How do you hold on to a surface that is oily and positively charged at once? That is the problem posed by this site on the 50S ribosomal protein L17 from Pseudomonadota, where hydrophobic side chains lie among arginines and lysines. Every structure and outcome I describe comes from computation, with nothing measured at the bench.

Here is the target: MKHNHKLSKISKKSSHRILMFRNMINSLIKYETIKTTLVKAKALRRLIEPIITKGKKNTLSNIRYIFNKLRNRINTKKIFKILSPFYNKRNGGYIKILKLGYRKNDNAHIALIKFTDR

And here is our starting minibinder, 67 residues long: HGPLTKEQREFLLEMRSFASDLLQANLREAQERVANGIDVEANKAAIAETRKIMRLFVKEFGKALAQ

Structure prediction before any mutation:
Amino acid sequence: MKHNHKLSKISKKSSHRILMFRNMINSLIKYETIKTTLVKAKALRRLIEPIITKGKKNTLSNIRYIFNKLRNRINTKKIFKILSPFYNKRNGGYIKILKLGYRKNDNAHIALIKFTDR
Amino acid sequence: HGPLTKEQREFLLEMRSFASDLLQANLREAQERVANGIDVEANKAAIAETRKIMRLFVKEFGKALAQ
Repeated sequence: MKHNHKLSKISKKSSHRILMFRNMINSLIKYETIKTTLVKAKALRRLIEPIITKGKKNTLSNIRYIFNKLRNRINTKKIFKILSPFYNKRNGGYIKILKLGYRKNDNAHIALIKFTDR
Repeated sequence: HGPLTKEQREFLLEMRSFASDLLQANLREAQERVANGIDVEANKAAIAETRKIMRLFVKEFGKALAQ
């Protein structure tokens, strides 16, 4: 009742941000290039780079980590079978961010985030 | 201790299904490379490692679903 309402209120803001970034990271994996704000692109790079690094090795802990982060069977498979192997010889630097200027209505700095050499 | 929620159980079953399919595909791919003479020693080691991971996965997942 009241305790359940408080717990729900506290977790809603955190859940919304987690869900937003999960949706964005799944879109980045699917389309390999997305447009967003520069602030979100930098945050997304920090999330995707550990995923690519862990996806190079098919250990149980890495499978759990990536599947839990993505909650998406197709994109998780793409990490293990396509993206992480492509970067096997590279240590970091999997993501390129291209600045695209400012959005007129709110002056937000817009960027393109993409996988390097893809 | 308390049983898994329905959502927790469904998530664990989906993760089990994914991991099983991935590891079985990795095993089959390594076996095909050995049969074709491609990087035989490396792929024999990959077969052994994948089977070891599959055994650990079955054991750990059984524990998680029993809770």

The binder's first helix lays F11, M15, F18, L22 and L23 across a patch around the target's I63, F67 and F80, while its acidic residues pair with the target's R73 and K81. The second helix meets the target's L60 and R64. In each round we mutate the best design so far, which I call the parent, and compare the variant with it.

## Round 1: L22Y and F57M

Our first entry, L22Y with F57M, is a large predicted regression from the parent. The binder's L22 normally nestles against the target's I63, F80 and K81, and its F57 rests on the target's L60. The variant has no reliable placement. Tyrosine may be too bulky at 22, but we cannot separate the mutations, and we keep neither.

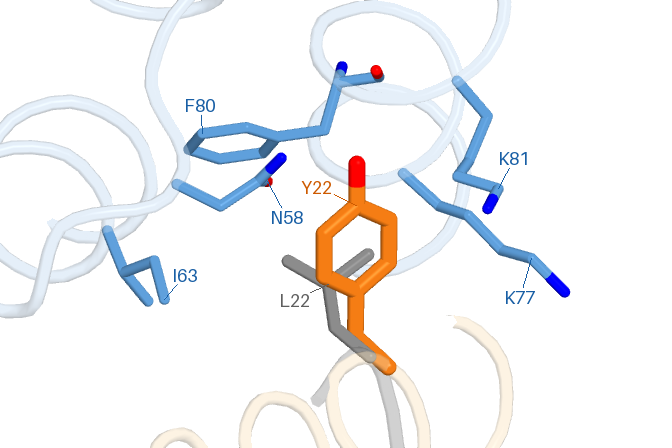
L22Y laid onto the parent's pose, with the old side chain gray, the new one orange, and target residues N58, I63, K77, F80 and K81 blue. In every panel, a dashed line is a polar contact in that particular model; the discussion ignores those that don't recur across predictions.

## Round 2: D21E

The predicted effect of D21E on binding is negative. In the parent, this first-helix aspartate forms a salt bridge with the target's R73. Glutamate keeps the charge and adds a methylene, yet the pose becomes uncertain. I infer that reach matters here as well as charge. Aspartate stays.

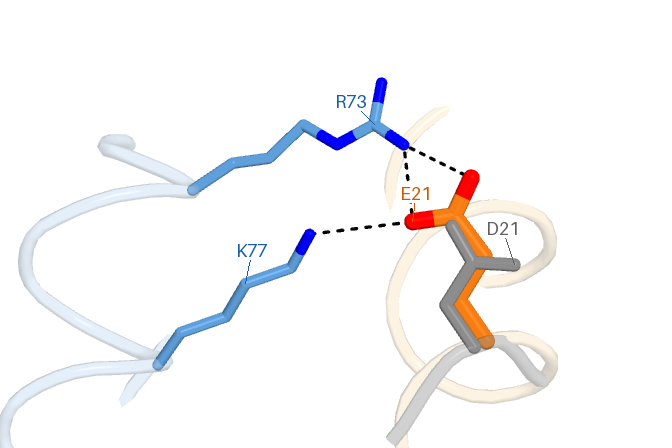
D21E beside the target's R73 and K77.

## Round 3: F57L and E60Y

With F57L and E60Y, the modelled grip on the target tightens greatly. On the second helix, the binder's Y60 gives up glutamate's salt bridge and lies against the target's L60 and R64, while the new leucine at 57 only grazes that same L60. An aromatic ring plausibly suits both a leucine and the long flank of an arginine, though either mutation could be responsible. This becomes the parent.

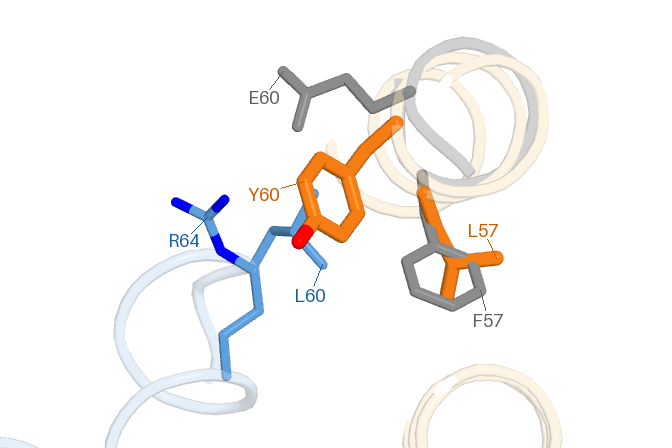
E60Y and F57L with the target's L60 and R64.

## Round 4: L22T

L22T, applied to this new parent, yields a much looser predicted binder. Threonine is shorter, more polar and less comfortable in a helix, so it probably cannot replace leucine against the target's I63, F80 and K81. No dependable pose emerges to check that, and we keep leucine.

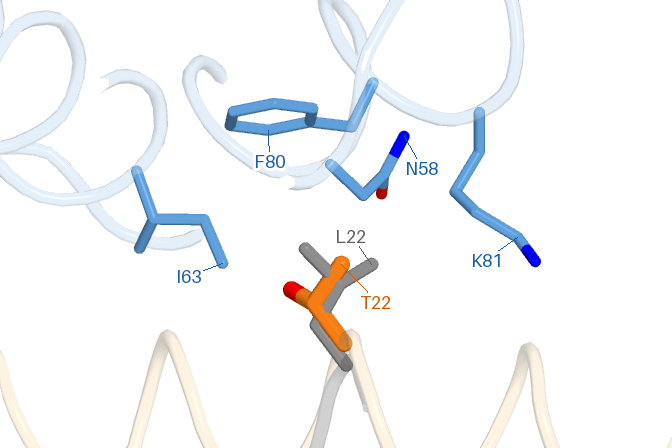
L22T laid onto the parent's pose, near the target's N58, I63, F80 and K81.

## Round 5: M15E and L23F

The next entry, M15E with L23F, is a large computed step backward. The binder's M15 lies against the target's R64 and F67; glutamate keeps the F67 contact and forms a salt bridge to R64. Phenylalanine at 23 still meets the target's I63 and adds N58.

That sounds attractive, but the binder's N26 loses its hydrogen bond to the target's N58, and its I53 leaves the target's T59 and L60. Charge beside the oily patch or crowding by the new ring may be the cost. The parent stands.

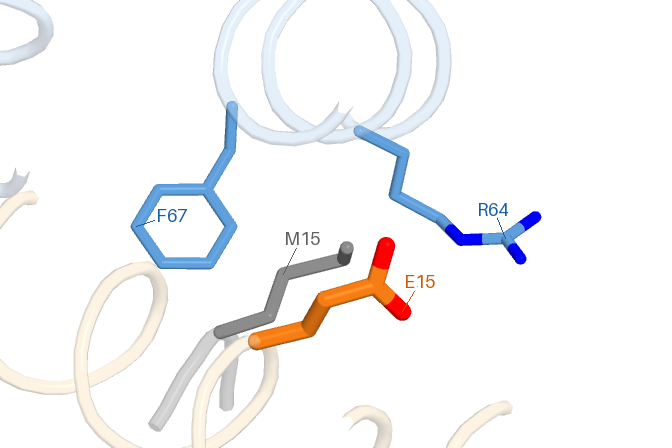
M15E against the target's R64 and F67.

## Round 6: L22F

The effect of L22F on computed binding is negative. The binder adopts a different pose, in which residue 22 leaves the target's I63, F80 and K81 for L100, G101, Y102, R103 and I110. The move suggests that the ring fits poorly at the original site, so leucine remains.

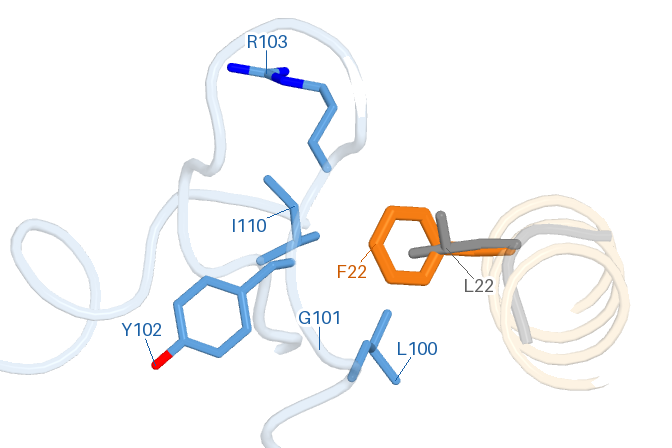
L22F with the parent laid onto the new pose, by the target's L100, G101, Y102, R103 and I110.

## Round 7: F11W and A19L

The predicted grip of the F11W and A19L variant loosens sharply. In the parent, F11 sits against the target's F67, N68 and R71, and A19 just brushes the target's I63. Both mutations add bulk to the first helix, perhaps more than fits, but without a trustworthy pose I cannot blame either one. We drop both.

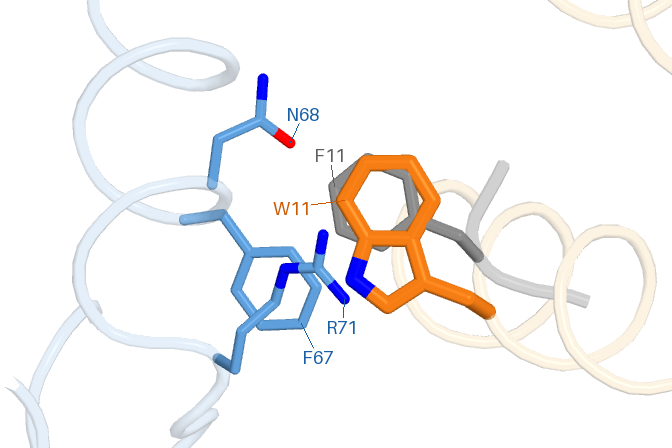
F11W near the target's F67, N68 and R71.

## Round 8: E14A and A25E

Applying E14A and A25E yields a much tighter predicted binder. Alanine at 14 keeps the contact that glutamate makes with the target's F67, while position 25, previously without a steady partner, forms a salt bridge with the target's K77. Elsewhere, the binder's Y60 gains a hydrogen bond to the target's R64, and its S17 loses one to the target's R73.

In effect, an acid moves along the first helix from an aromatic neighbour to a lysine. Either half of that move may help, and we carry both forward.

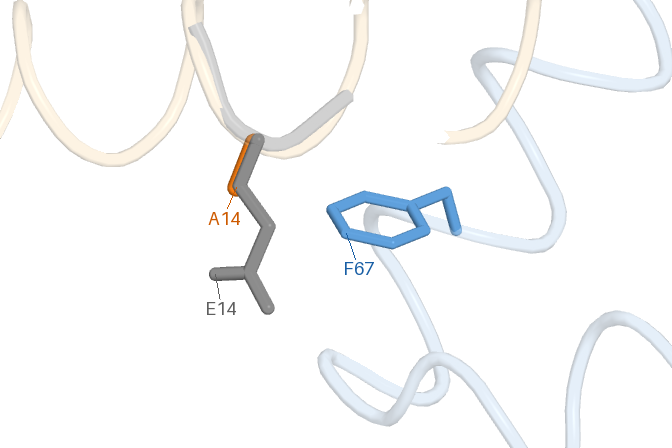
E14A beside the target's F67.

## Round 9: D21F

D21F enters as a large predicted regression. Phenylalanine cannot make aspartate's salt bridge to the target's R73, and the variant cannot be placed with confidence. Taken with D21E, this suggests that the position needs a short acid, which we retain.

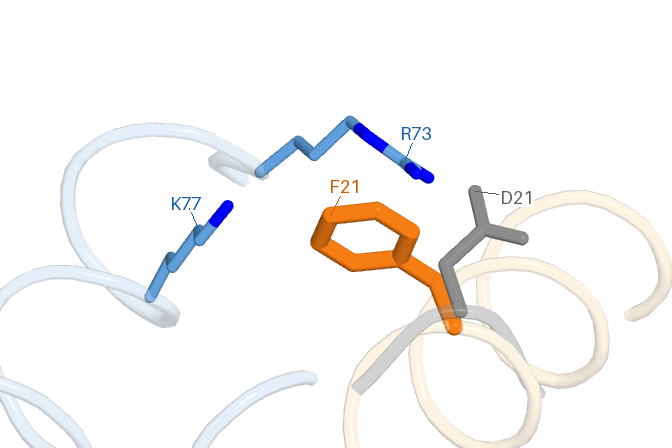
D21F laid onto the parent's pose, beside the target's R73 and K77.

## Round 10: L56M

The expected effect of L56M on binding is roughly neutral. Leucine and methionine alike only skim the target's L60 from the second helix, which may be why the swap matters so little. The binder's E25 picks up a salt bridge to the target's K81 without evident benefit, and the parent is unchanged.

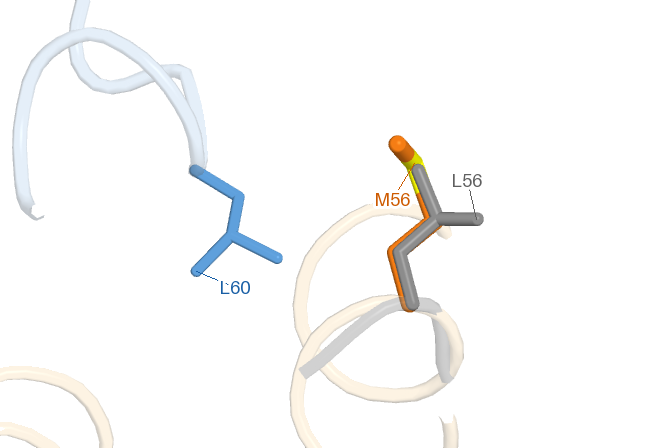
L56M near the target's L60.

## Round 11: L22K and L57F

With L22K and L57F, the computed grip loosens greatly. Lysine brings a positive charge to where leucine meets the target's I63, F80 and K81, an oily spot with a positive charge of its own. Position 57, in light contact with the target's L60, regains its starting bulk. Both could hurt, but the pose is too uncertain to tell us, and neither is kept.

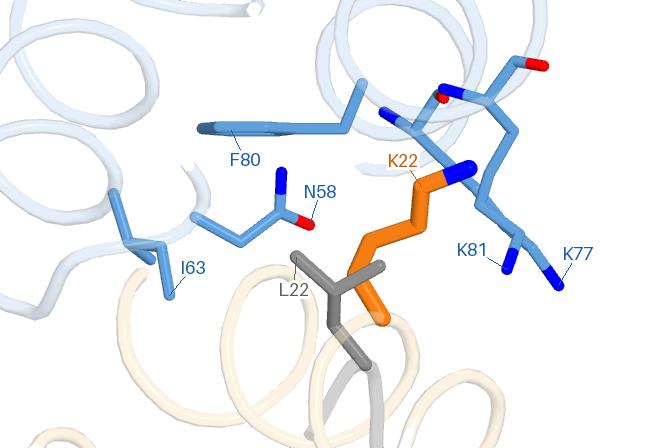
L22K laid onto the parent's pose, among the target's N58, I63, K77, F80 and K81.

## Round 12: H1I and F18D

H1I and F18D together yield a far looser modelled binder. The parent's F18 is central, surrounded by the target's I63, F67, R73, T76, K77 and F80. The variant sits differently: its D18 hardly reaches the target's K35, and its first residue, previously without a steady contact, settles on the target's K81 and I82. Losing the ring is my likelier explanation, although the pair does not isolate it. We stay with the parent.

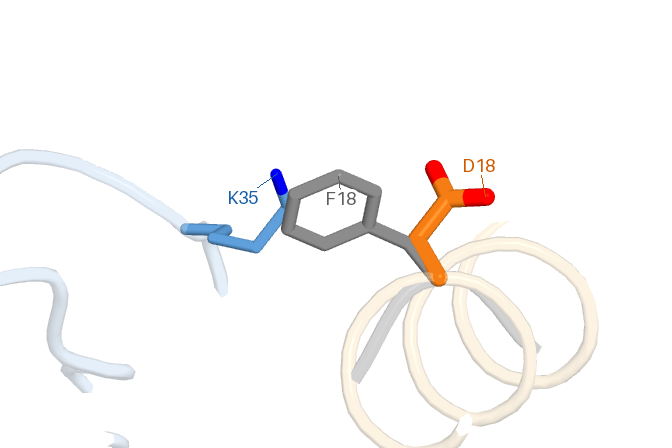
F18D with the parent laid onto the new pose, near the target's K35.

## Round 13: L22M and E29K

The entry combining L22M and E29K falls far behind the parent in predicted binding. Methionine still meets the target's I63 and F80 but no longer K81, and lysine at 29 gives up the salt bridge to that same K81. The binder's F18, N26 and I53 also lose contact with the target's F80, N58 and T59, respectively. Charge reversal and altered packing may both unsettle the interface, and we discard the pair.

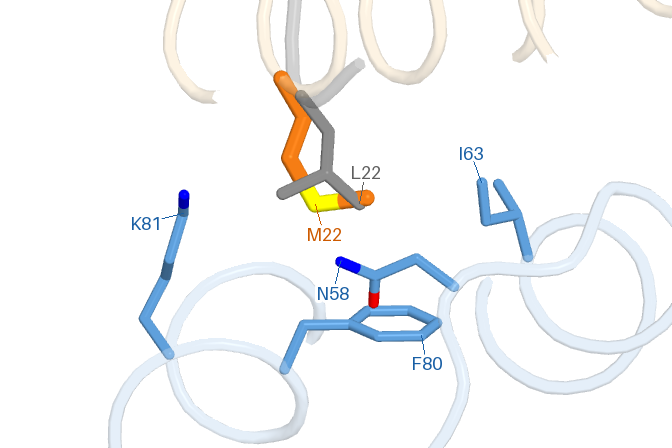
L22M among the target's N58, I63, F80 and K81.

## Round 14: L57A

The predicted effect of L57A on binding is positive. Where leucine only grazes the target's L60, the smaller alanine sits against it, and the binder's S17 regains its hydrogen bond to the target's R73. A small side chain that favors helices may let the second helix settle closer. This mutation comes alone, so it earns the credit and joins the parent.

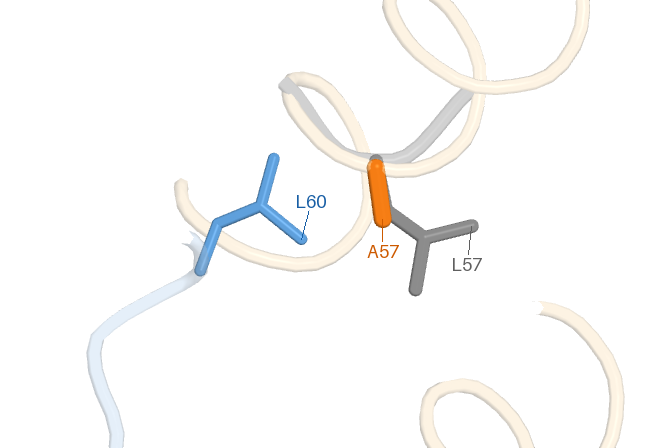
L57A beside the target's L60.

## Round 15: N26E and A57L

The expected grip of the N26E and A57L variant loosens. The binder's N26 hydrogen bonds to the target's N58 and K81, whereas glutamate engages only N58. Leucine at 57 again makes only glancing contact with the target's L60, and a new contact from the binder's A19 to the target's I63 does not compensate. Undoing the previous round could explain the loss by itself, so N26E remains an open question. Neither goes forward.

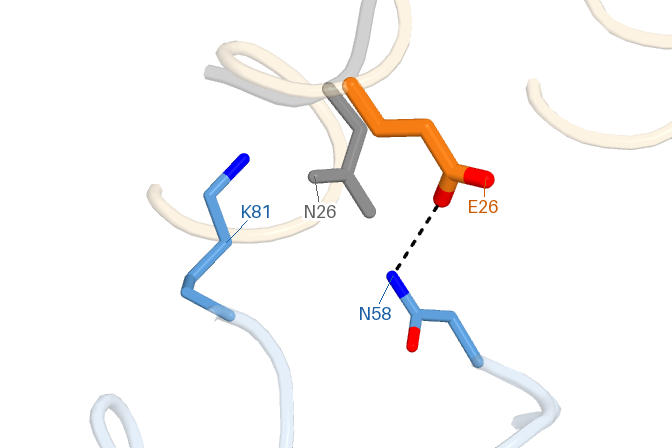
N26E with the target's N58 and K81.

## Round 16: S17D and L56M

S17D and L56M, applied together, yield a binder predicted to be about equivalent to the parent. You might expect aspartate to pair with the target's R73, but it trades serine's hydrogen bond for a faint contact. Methionine at 56 again stays at the fringe of the target's L60. Nearby opposite charges do not guarantee a salt bridge, and we keep the parent.

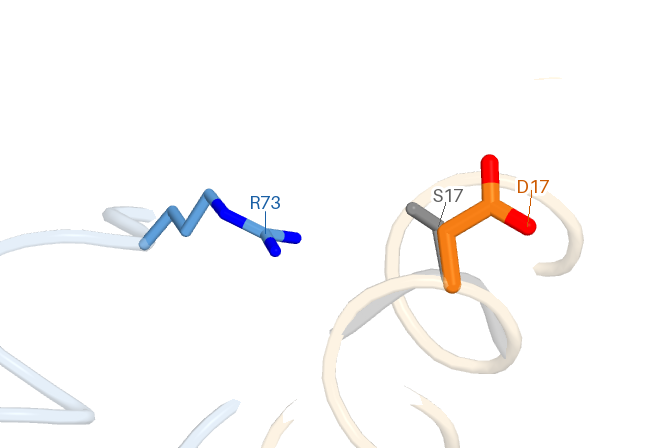
S17D near the target's R73.

## Round 17: A14V and I53R

A14V with I53R enters as a large computed regression. Valine at 14 touches the target's F67 as alanine does. On the second helix, isoleucine at 53 covers the target's T59 and L60, but arginine shifts to N58 and T59, and the binder's N26 loses its hydrogen bond to that N58. I suspect the arginine, which adds positive charge near a basic surface, but valine may contribute too. The parent holds.

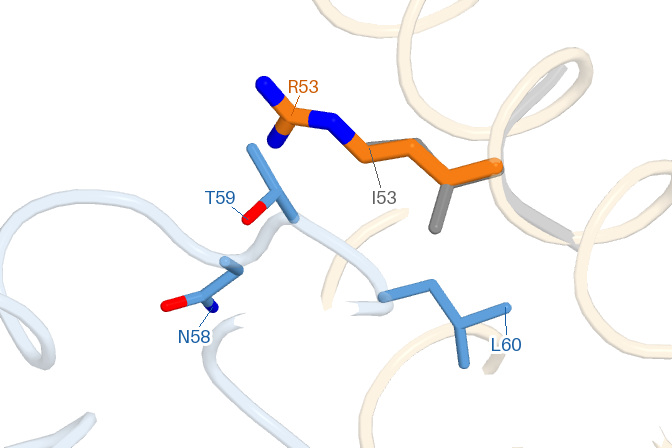
I53R by the target's N58, T59 and L60.

## What the target asks for

The best design overall is the parent from round 14, which differs from the start by E14A, A25E, F57A and E60Y. It is predicted to bind far better than the start, with a confidently modelled interface.

Here is its sequence: HGPLTKEQREFLLAMRSFASDLLQENLREAQERVANGIDVEANKAAIAETRKIMRLAVKYFGKALAQ

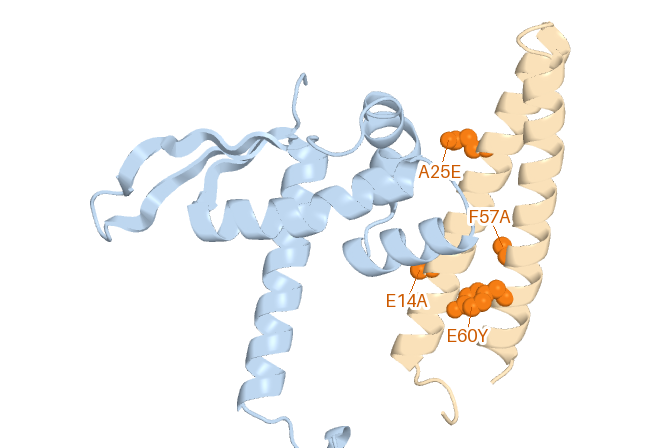
The whole final complex, with the target pale blue, the binder pale orange, and the side chains that differ from the start as orange spheres.

The predictions favor a hydrophobic core on the binder's first helix, with F18 and L22 over the target's I63 and F80, supported by the binder's F11, M15 and L23. Position 22 looks especially particular: threonine and phenylalanine each do worse alone, as do the pairs containing tyrosine, lysine or methionine.

Around that core, they favor polar side chains with suitable reach. The binder's D21, E25 and E29 pair with the target's R73, K77 and K81, respectively, while its S17 and N26 supply hydrogen bonds. Alanine suffices at 14, beside the target's F67. On the second helix, they favor a hydrophobic I53, a small A57 and an aromatic Y60 around the target's L60, with the tyrosine also engaging the target's R64.

What should you avoid? The predictions argue against lengthening or removing the acid at 21 and against replacing the leucine at 22. More tentatively, since the evidence comes from paired mutations, they disfavor charges at binder positions 15, 18 and 53, lysine at 29, and extra bulk at 11, 19 and 23. They favor a close hydrophobic fit in the middle, with acids at the rim where the target's basic side chains can meet them.